# Nanobody mutations against a bacterial DUF190 domain-containing protein

Target, a bacterial DUF190 domain-containing protein: MKSIDVVMVRVYITEASHLLDKVVNYLTKEVKIRGFSVFRAISGAGDSGKHSSFLLDLSLDLPLTIEFFDSKEKVEMALDYLSTIIKHEHIVFWDAKAND

Starting nanobody (VHH), numbered sequentially: QVQLQESGGGLVQAGGSLRLSCAASGHTGTLRIMGWFRQAPGKEREFVGAITGYLSLTSYADSVKDRFTISRDNAKNTVYLEMNNLKPEDTAVYYCAAAVKREGYTLPEELVNYWGQGTQVTVSS

This is the structural model for those sequences.
Amino acid sequence: MKSIDVVMVRVYITEASHLLDKVVNYLTKEVKIRGFSVFRAISGAGDSGKHSSFLLDLSLDLPLTIEFFDSKEKVEMALDYLSTIIKHEHIVFWDAKAND
Amino acid sequence: QVQLQESGGGLVQAGGSLRLSCAASGHTGTLRIMGWFRQAPGKEREFVGAITGYLSLTSYADSVKDRFTISRDNAKNTVYLEMNNLKPEDTAVYYCAAAVKREGYTLPEELVNYWGQGTQVTVSS
Repeated sequence: MKSIDVVMVRVYITEASHLLDKVVNYLTKEVKIRGFSVFRAISGAGDSGKHSSFLLDLSLDLPLTIEFFDSKEKVEMALDYLSTIIKHEHIVFWDAKAND
Repeated sequence: QVQLQESGGGLVQAGGSLRLSCAASGHTGTLRIMGWFRQAPGKEREFVGAITGYLSLTSYADSVKDRFTISRDNAKNTVYLEMNNLKPEDTAVYYCAAAVKREGYTLPEELVNYWGQGTQVTVSS
């Protein structure tokens, strides 16, 4: 059984930032990553304060996490772009292994 | 906006080793790639190697491959060039270079935004 080296990335944004489509379009059209997932947090806290999904109105401050992985080459290209539009402390990445 | 300062140059005998340092200061968060160029007397400045800003992907000129190693210390905003098995042909002024845009893992001279002042490396036979 063979494993490959990948880099995992998590990006933390909010709906109020309106960055989701922009990030997803770049990752899929320019970087052409293998795939990604978007998670909506039930609750969170950070630089902009506490967030909760229990509110019945549309809260554009609710946290979203975009997660993806790919080769070092593709992830470097993704990080180049993401760092221009997202605060550096809201991007996390680490080395991982994936099954091939 | 970014200042690059090289150090570590000097005189070394053929077959010896030397380590160059390049400390970056200022708005270094905008840098995507750093690297090294060199210019021997009477020759054009040539690419030596580069290292990317996030994942430390490296590239090297064929003439120095397997002898030179580029590394990075993010805490110090410093890039290193470790030169081993030096030859008289490696004698040159070595320049640190940095760019805010990256194309691949190499650093074309025309994309360089910031240059250091250079440090002399002399390899005696």

All structures here were predicted, and every binding outcome was computed from them rather than measured.

## Y54L/L55E

The first mutant changed two neighbors in the nanobody's CDR2. Y54 had packed against target L79 and F93 and hydrogen-bonded to S83, while L55 lay against target V7, K72, V75, E76, L79 and F93. Both made backbone hydrogen bonds to target E76.

Computed against the starting design, the first template, the pair was strongly negative for binding. No reliable pose emerged, plausibly because glutamate brought a charge into a largely hydrophobic patch.

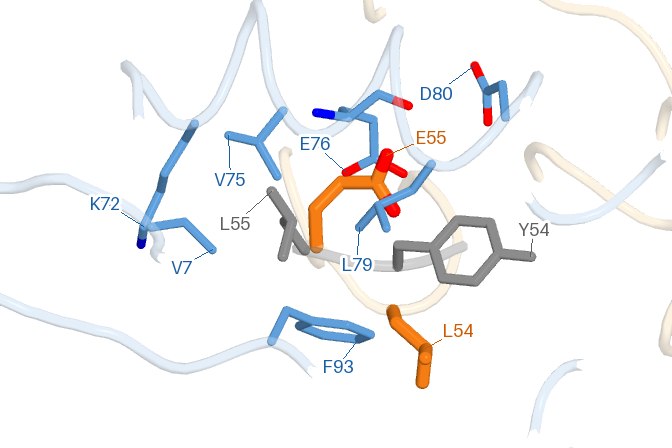
Y54L/L55E laid onto the template's pose near target V7, V75, L79 and F93, with old side chains gray, new ones orange and target residues blue. Dashes in these pictures mark polar contacts in a single prediction; the discussion ignores those that don't recur across predictions.

## R32H/Y54T

R32, in CDR1, had formed a salt bridge with target D80 and, like Y54, a hydrogen bond to target S83.

Following R32H/Y54T, the nanobody was predicted to bind much less tightly. It could not be placed with confidence. Histidine is shorter than arginine and mostly uncharged, and threonine covers less surface than tyrosine, so either could have contributed.

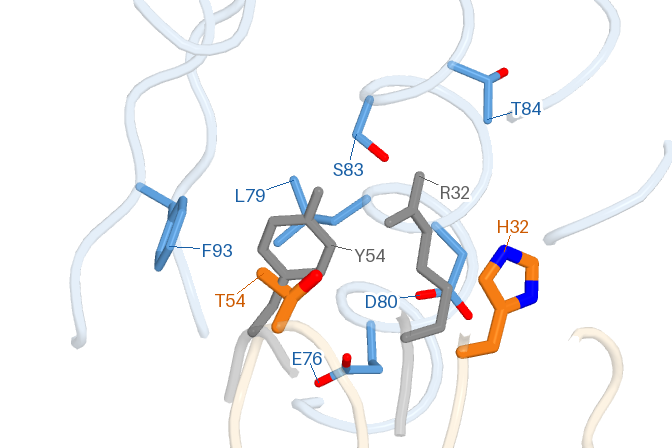
R32H/Y54T beside target L79, D80, S83 and F93.

## Y54V/L55Y

This mutant moved the aromatic ring one place along CDR2, replacing both residues that had touched target L79 and F93.

Predicted binding after Y54V/L55Y was sharply reduced, and the pose was uncertain. Valine may have been too short, or the tyrosine hydroxyl may have lacked a partner among the target's nonpolar side chains.

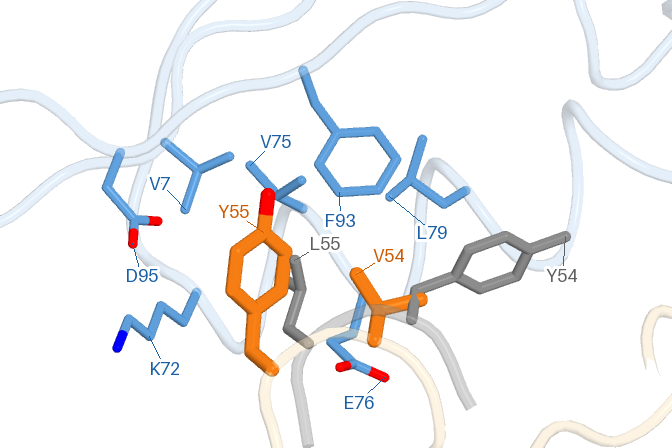
Y54V/L55Y beside target V7, V75, L79 and F93.

## T52H/L55H

T52, in CDR2, had packed against target E76 and hydrogen-bonded to it. L55 had filled the adjacent hydrophobic patch.

T52H/L55H likely made the nanobody a far looser binder than the template, by prediction. No dependable complex was obtained. A ring at 52 could have crowded target E76, and a polar ring at 55 could have been costly to bury.

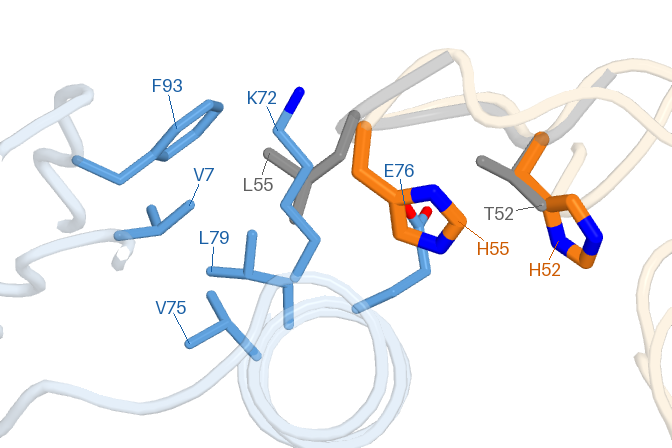
T52H/L55H laid onto the template's pose near target V7, V75, E76 and F93.

## Y54R/R102W

R102, in CDR3, had packed on target E76, hydrogen-bonded to its backbone and formed a salt bridge with target D80. Y54 had covered target L79 and F93.

According to the structural model, Y54R/R102W greatly decreased binding. The pose was unresolved. The pair removed a charge from an acidic site and added one beside hydrophobic residues, and either mismatch might explain the result.

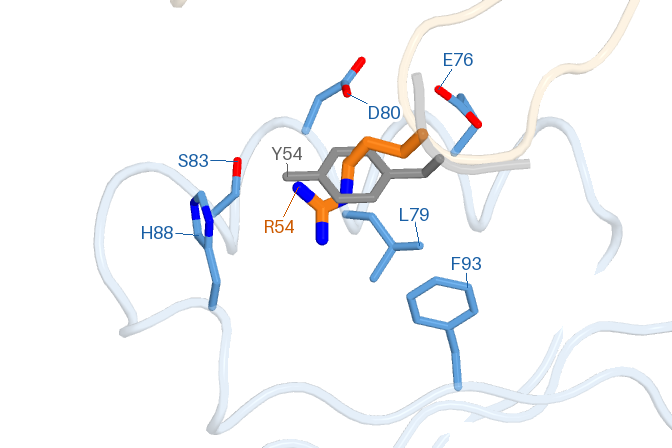
Y54R beside target E76, L79, D80 and F93.

## Y54T/L55Q/L57A

Along with Y54 and L55 on the hydrophobic patch, this mutant replaced L57, a CDR2 residue that had rested against target K72 and E73.

The computed effect on binding was strongly negative, with no trustworthy pose. Making three residues smaller or more polar probably stripped away much of the loop's nonpolar packing.

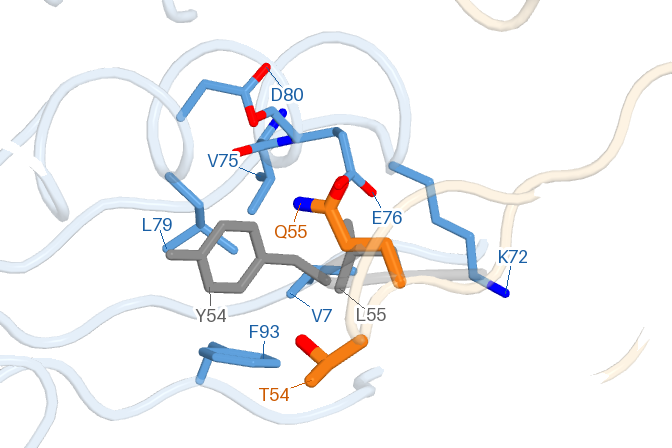
Y54T and L55Q laid onto the template's pose near target V7, V75, L79 and F93.

## L55F

Here L55 changed alone. It had touched target V7, K72, V75, E76, L79 and F93.

Following L55F, the nanobody was expected to bind more tightly, and this mutant became the template. F55 kept the same partners and the backbone hydrogen bond to target E76, although Y54 lost its hydrogen bond to target S83. The larger, wholly nonpolar side chain probably filled the patch more completely.

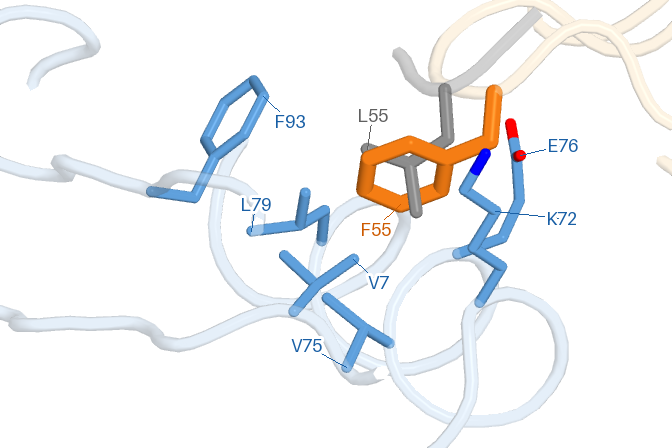
L55F among target V7, K72, V75, E76, L79 and F93.

## R32I/F55W

R32 had still paired with target D80 and S83, and the new F55 occupied the hydrophobic patch.

Modelled binding after R32I/F55W was greatly reduced, and no convincing pose was found. Tryptophan may have exceeded the available room, but isoleucine also gave up the polar contacts at 32, so this did not establish a size limit at 55.

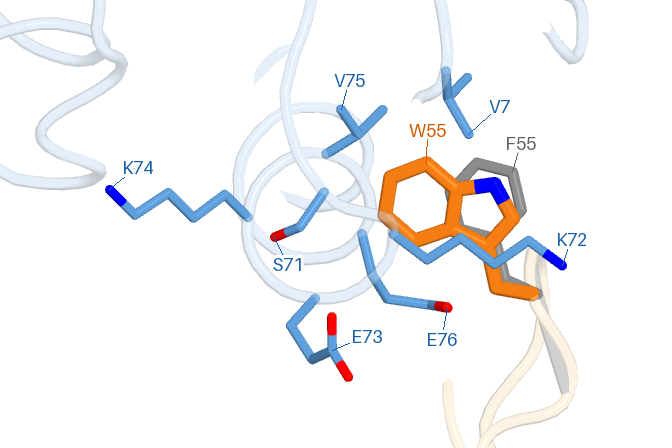
F55W laid onto the template's pose near target V7, K72, V75 and E76.

## Y54F

This mutation removed only the hydroxyl of Y54, which in the template had packed against target E76, L79 and F93.

Y54F was predicted to make a looser binder. F54 kept the backbone hydrogen bond and the packing on target E76 and L79, but no longer reached F93. That lost contact may explain the decline, since the hydrogen bond to target S83 was already gone.

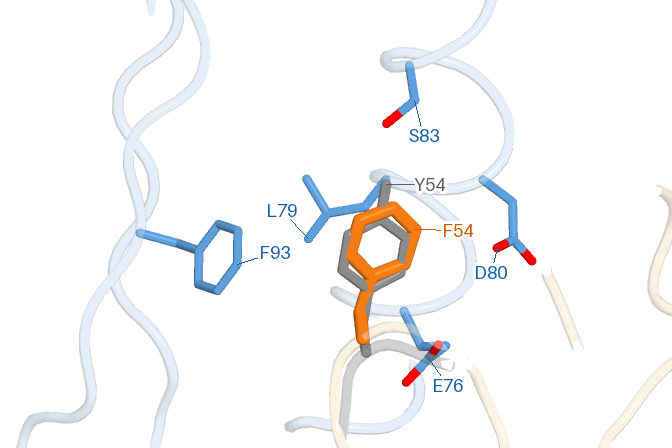
Y54F beside target E76, L79, S83 and F93.

## R32L/T52Y

Both replaced residues had made polar contacts on the target's helix, R32 with D80 and S83, and T52 with E76.

In the structural model, R32L/T52Y decreased binding severely and left the placement uncertain. Leucine cannot form a salt bridge, and tyrosine was perhaps too bulky for the space threonine had occupied.

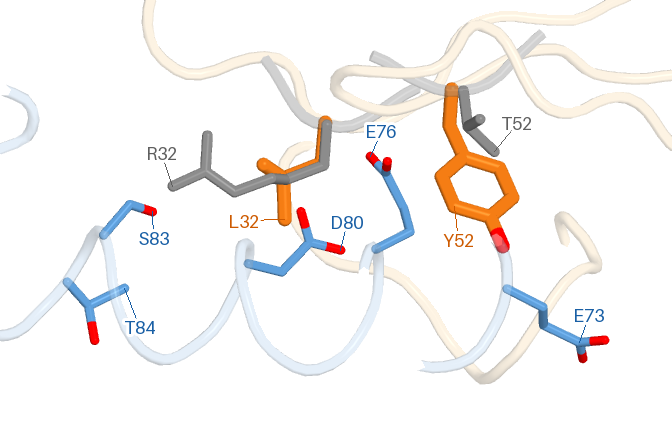
R32L/T52Y beside target E76, D80 and S83.

## T52R/Y105F

T52 had hydrogen-bonded to target E76, and Y105, in CDR3, had touched target E73 in the starting design.

Computed against the template, this pair was strongly negative for binding. There was no reliable pose. Although arginine complements glutamate in charge, it may have been too long to fit at 52. The lost hydroxyl at 105 was not tested separately.

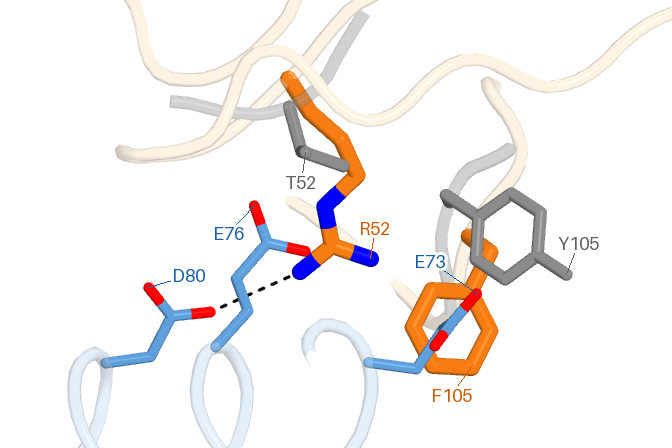
T52R/Y105F beside target E73, E76 and D80.

## R32Y/Y54I

R32 had bonded to target D80 and S83, while Y54 had packed on target E76, L79 and F93.

With R32Y/Y54I, the nanobody was predicted to bind less tightly. I54 retained all of those partners and the backbone hydrogen bond. Y32 still touched target D80 but lost the salt bridge and the bond to S83. Those losses were a plausible cause, though isoleucine may also have packed less well.

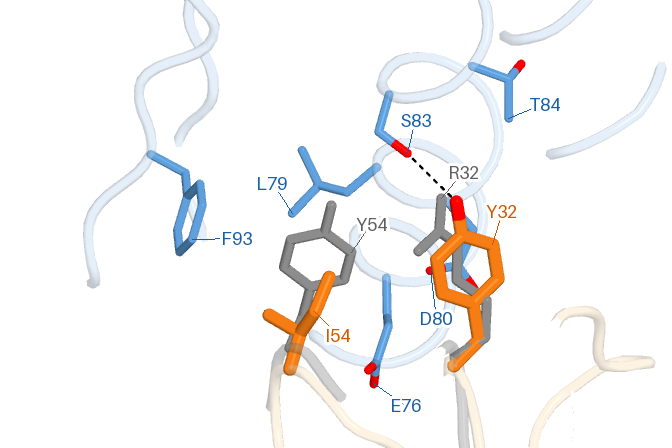
R32Y/Y54I beside target L79, D80, S83 and F93.

## R32G/T52R/Y105Q

These mutations spanned all three CDRs, replacing partners of target D80 and S83 (R32), E76 (T52) and E73 (Y105).

Predicted binding afterward was much reduced, without a credible pose. Glycine removed the side chain at 32, and arginine may again have crowded position 52, but their effects could not be separated from that of Y105Q.

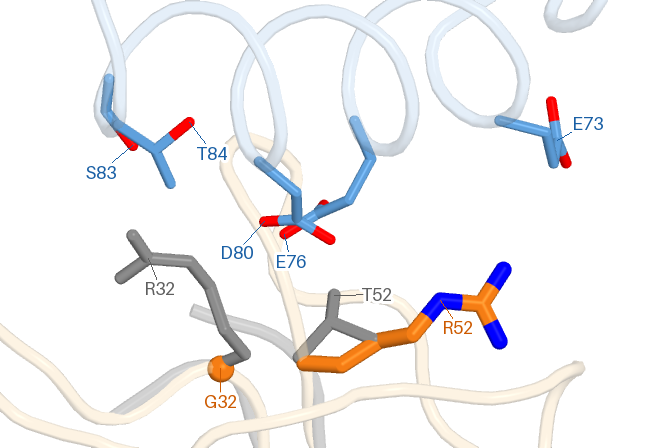
R32G and T52R laid onto the template's pose near target E76, D80 and S83.

## Y54P/F55Y/R102N

Y54 and F55 had covered the hydrophobic patch and made backbone hydrogen bonds to target E76. R102 had formed a salt bridge with target D80.

The model suggested a far looser binder, which it could not position confidently. Proline lacks a backbone NH and may have distorted CDR2, tyrosine added polarity at 55, and asparagine removed a charge. Any of these could have mattered.

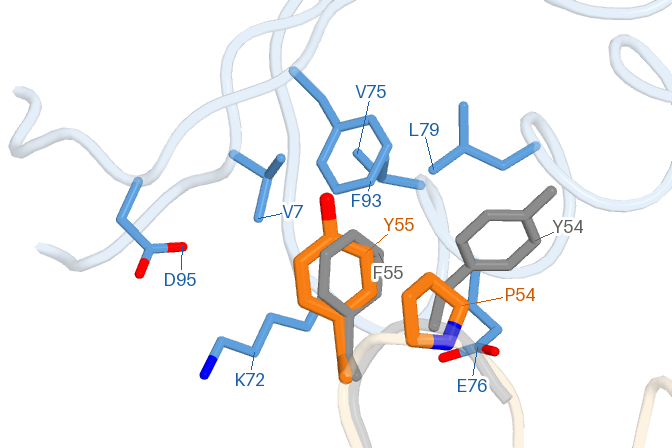
Y54P and F55Y laid onto the template's pose near target V7, E76, L79 and F93.

## Y54T/F55L/L57F

This mutant returned 55 to leucine and replaced Y54, on target L79 and F93, and L57, on target K72 and E73.

According to the model, binding decreased greatly, and no pose was well supported. The reversion undid an earlier predicted gain, and a ring at 57 apparently could not make up for losing both rings on the patch.

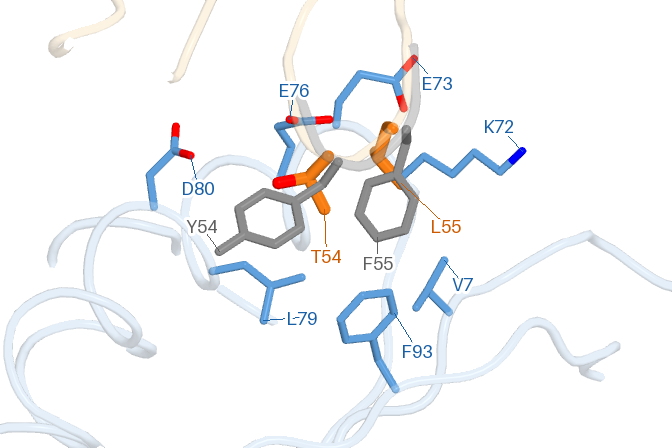
Y54T and F55L laid onto the template's pose near target V7, E76, L79 and F93.

## G53R/Y54F

G53, in CDR2, had contributed only a backbone hydrogen bond to target E76. Y54 had packed on target E76, L79 and F93.

The computed outcome was positive for binding, and the pair was carried into the template. R53 kept the backbone bond without gaining a contact, and F54 again missed target F93. R32 lost its salt bridge to target D80 and its bond to S83, and R102 stopped packing on target E76.

Since Y54F alone had been unfavorable, G53R appeared responsible, at least alongside F54. The contacts did not explain why. Replacing glycine may have stiffened the loop, or the added charge may have suited the acidic helix.

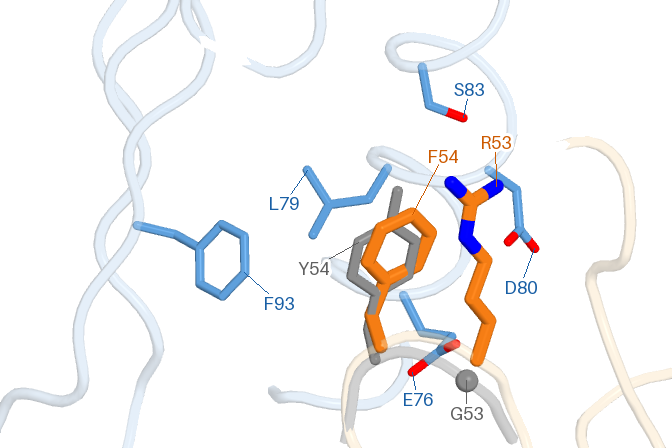
G53R/Y54F beside target E76, L79, D80 and F93.

## V100R/E103Q/Y105K

In CDR3, V100 and E103 had made no consistent target contact, and Y105 only grazed target E73.

Following these mutations, the nanobody was predicted to bind more tightly, and all three entered the template. R100 and Q103 made no lasting contact, and K105 merely brushed target E73. Each mutation made the loop more positive, so longer-range attraction to target E73, E76 and D80 was a possible reason, though none could be credited individually.

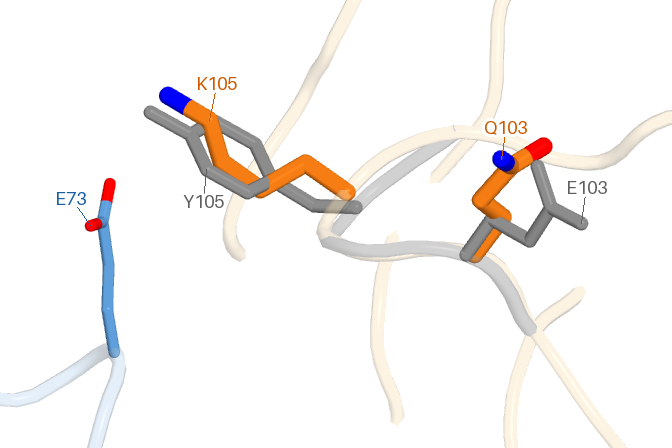
E103Q and Y105K with target E73.

## K101G

K101, also in CDR3, had no persistent contact with the target.

Predicted binding after K101G was essentially unchanged, and the template kept its lysine. G101 made no steady contact either. Evidently not every positive charge in this loop mattered.

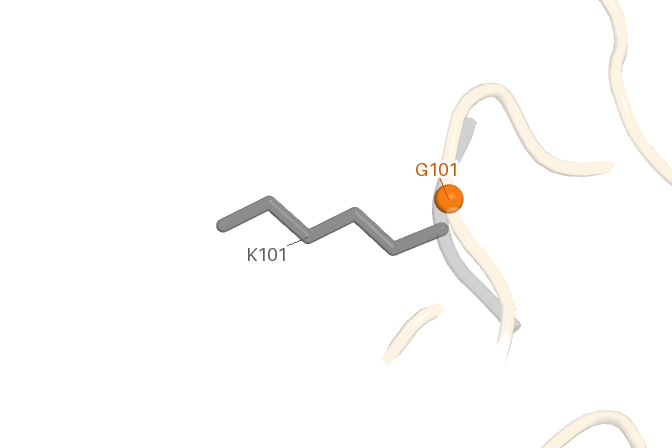
K101G, with no target residue close enough to be drawn.

## L57I/K101G/R102G

L57 had packed against target K72 and E73, K101 had no regular partner, and R102 held the remaining salt bridge to target D80.

By prediction, this mutant was a looser binder than the template. I57 kept both contacts and added target E76, and the nanobody's Q103 now touched target M77, but G102 lost the salt bridge. With K101G neutral alone, R102G was the likeliest cause, although L57I was not excluded.

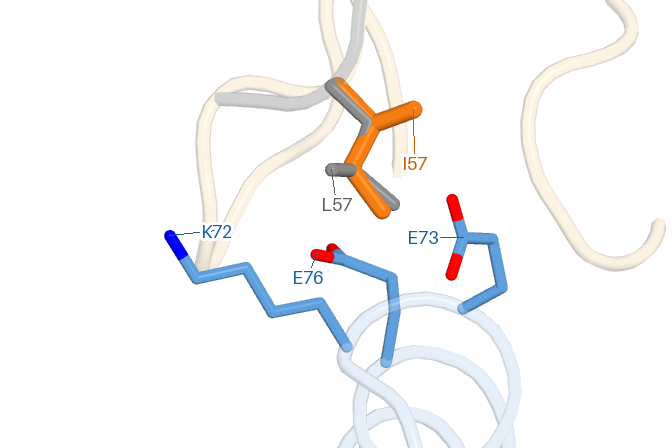
L57I beside target K72, E73 and E76.

## The resulting design and what the target favors

The best design carried G53R/Y54F/L55F/V100R/E103Q/Y105K. It was predicted to bind far better than the starting nanobody, with moderate confidence in the modelled interface.

Final sequence: QVQLQESGGGLVQAGGSLRLSCAASGHTGTLRIMGWFRQAPGKEREFVGAITRFFSLTSYADSVKDRFTISRDNAKNTVYLEMNNLKPEDTAVYYCAAARKRQGKTLPEELVNYWGQGTQVTVSS

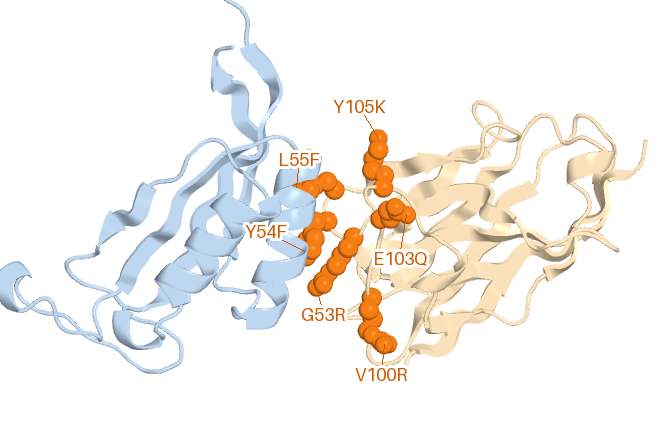
The final complex, with the target pale blue, the nanobody pale orange and side chains that differ from the start as orange spheres.

The predictions favored a CDR2 anchored on target E76, through hydrogen bonds from T52 and the backbone at 53 to 55. At nanobody position 55 they favored phenylalanine, against the patch formed by target V7, V75, L79 and F93. Position 54 did best with an aromatic ring over target L79, with phenylalanine favored only alongside R53. Leucine at 57 covered target K72 and E73.

Around target D80, the predictions favored keeping R102 for its salt bridge and R32, which ended with only a packing contact. A more positive CDR3 also seemed helpful, although K101 was dispensable.

The changes to avoid were bulky residues at 52, polar or charged residues at 55, nonaromatic residues at 54, and loss of R32 or R102. These appeared only in combined mutants, so the predictions argue against the combinations more firmly than against any single mutation.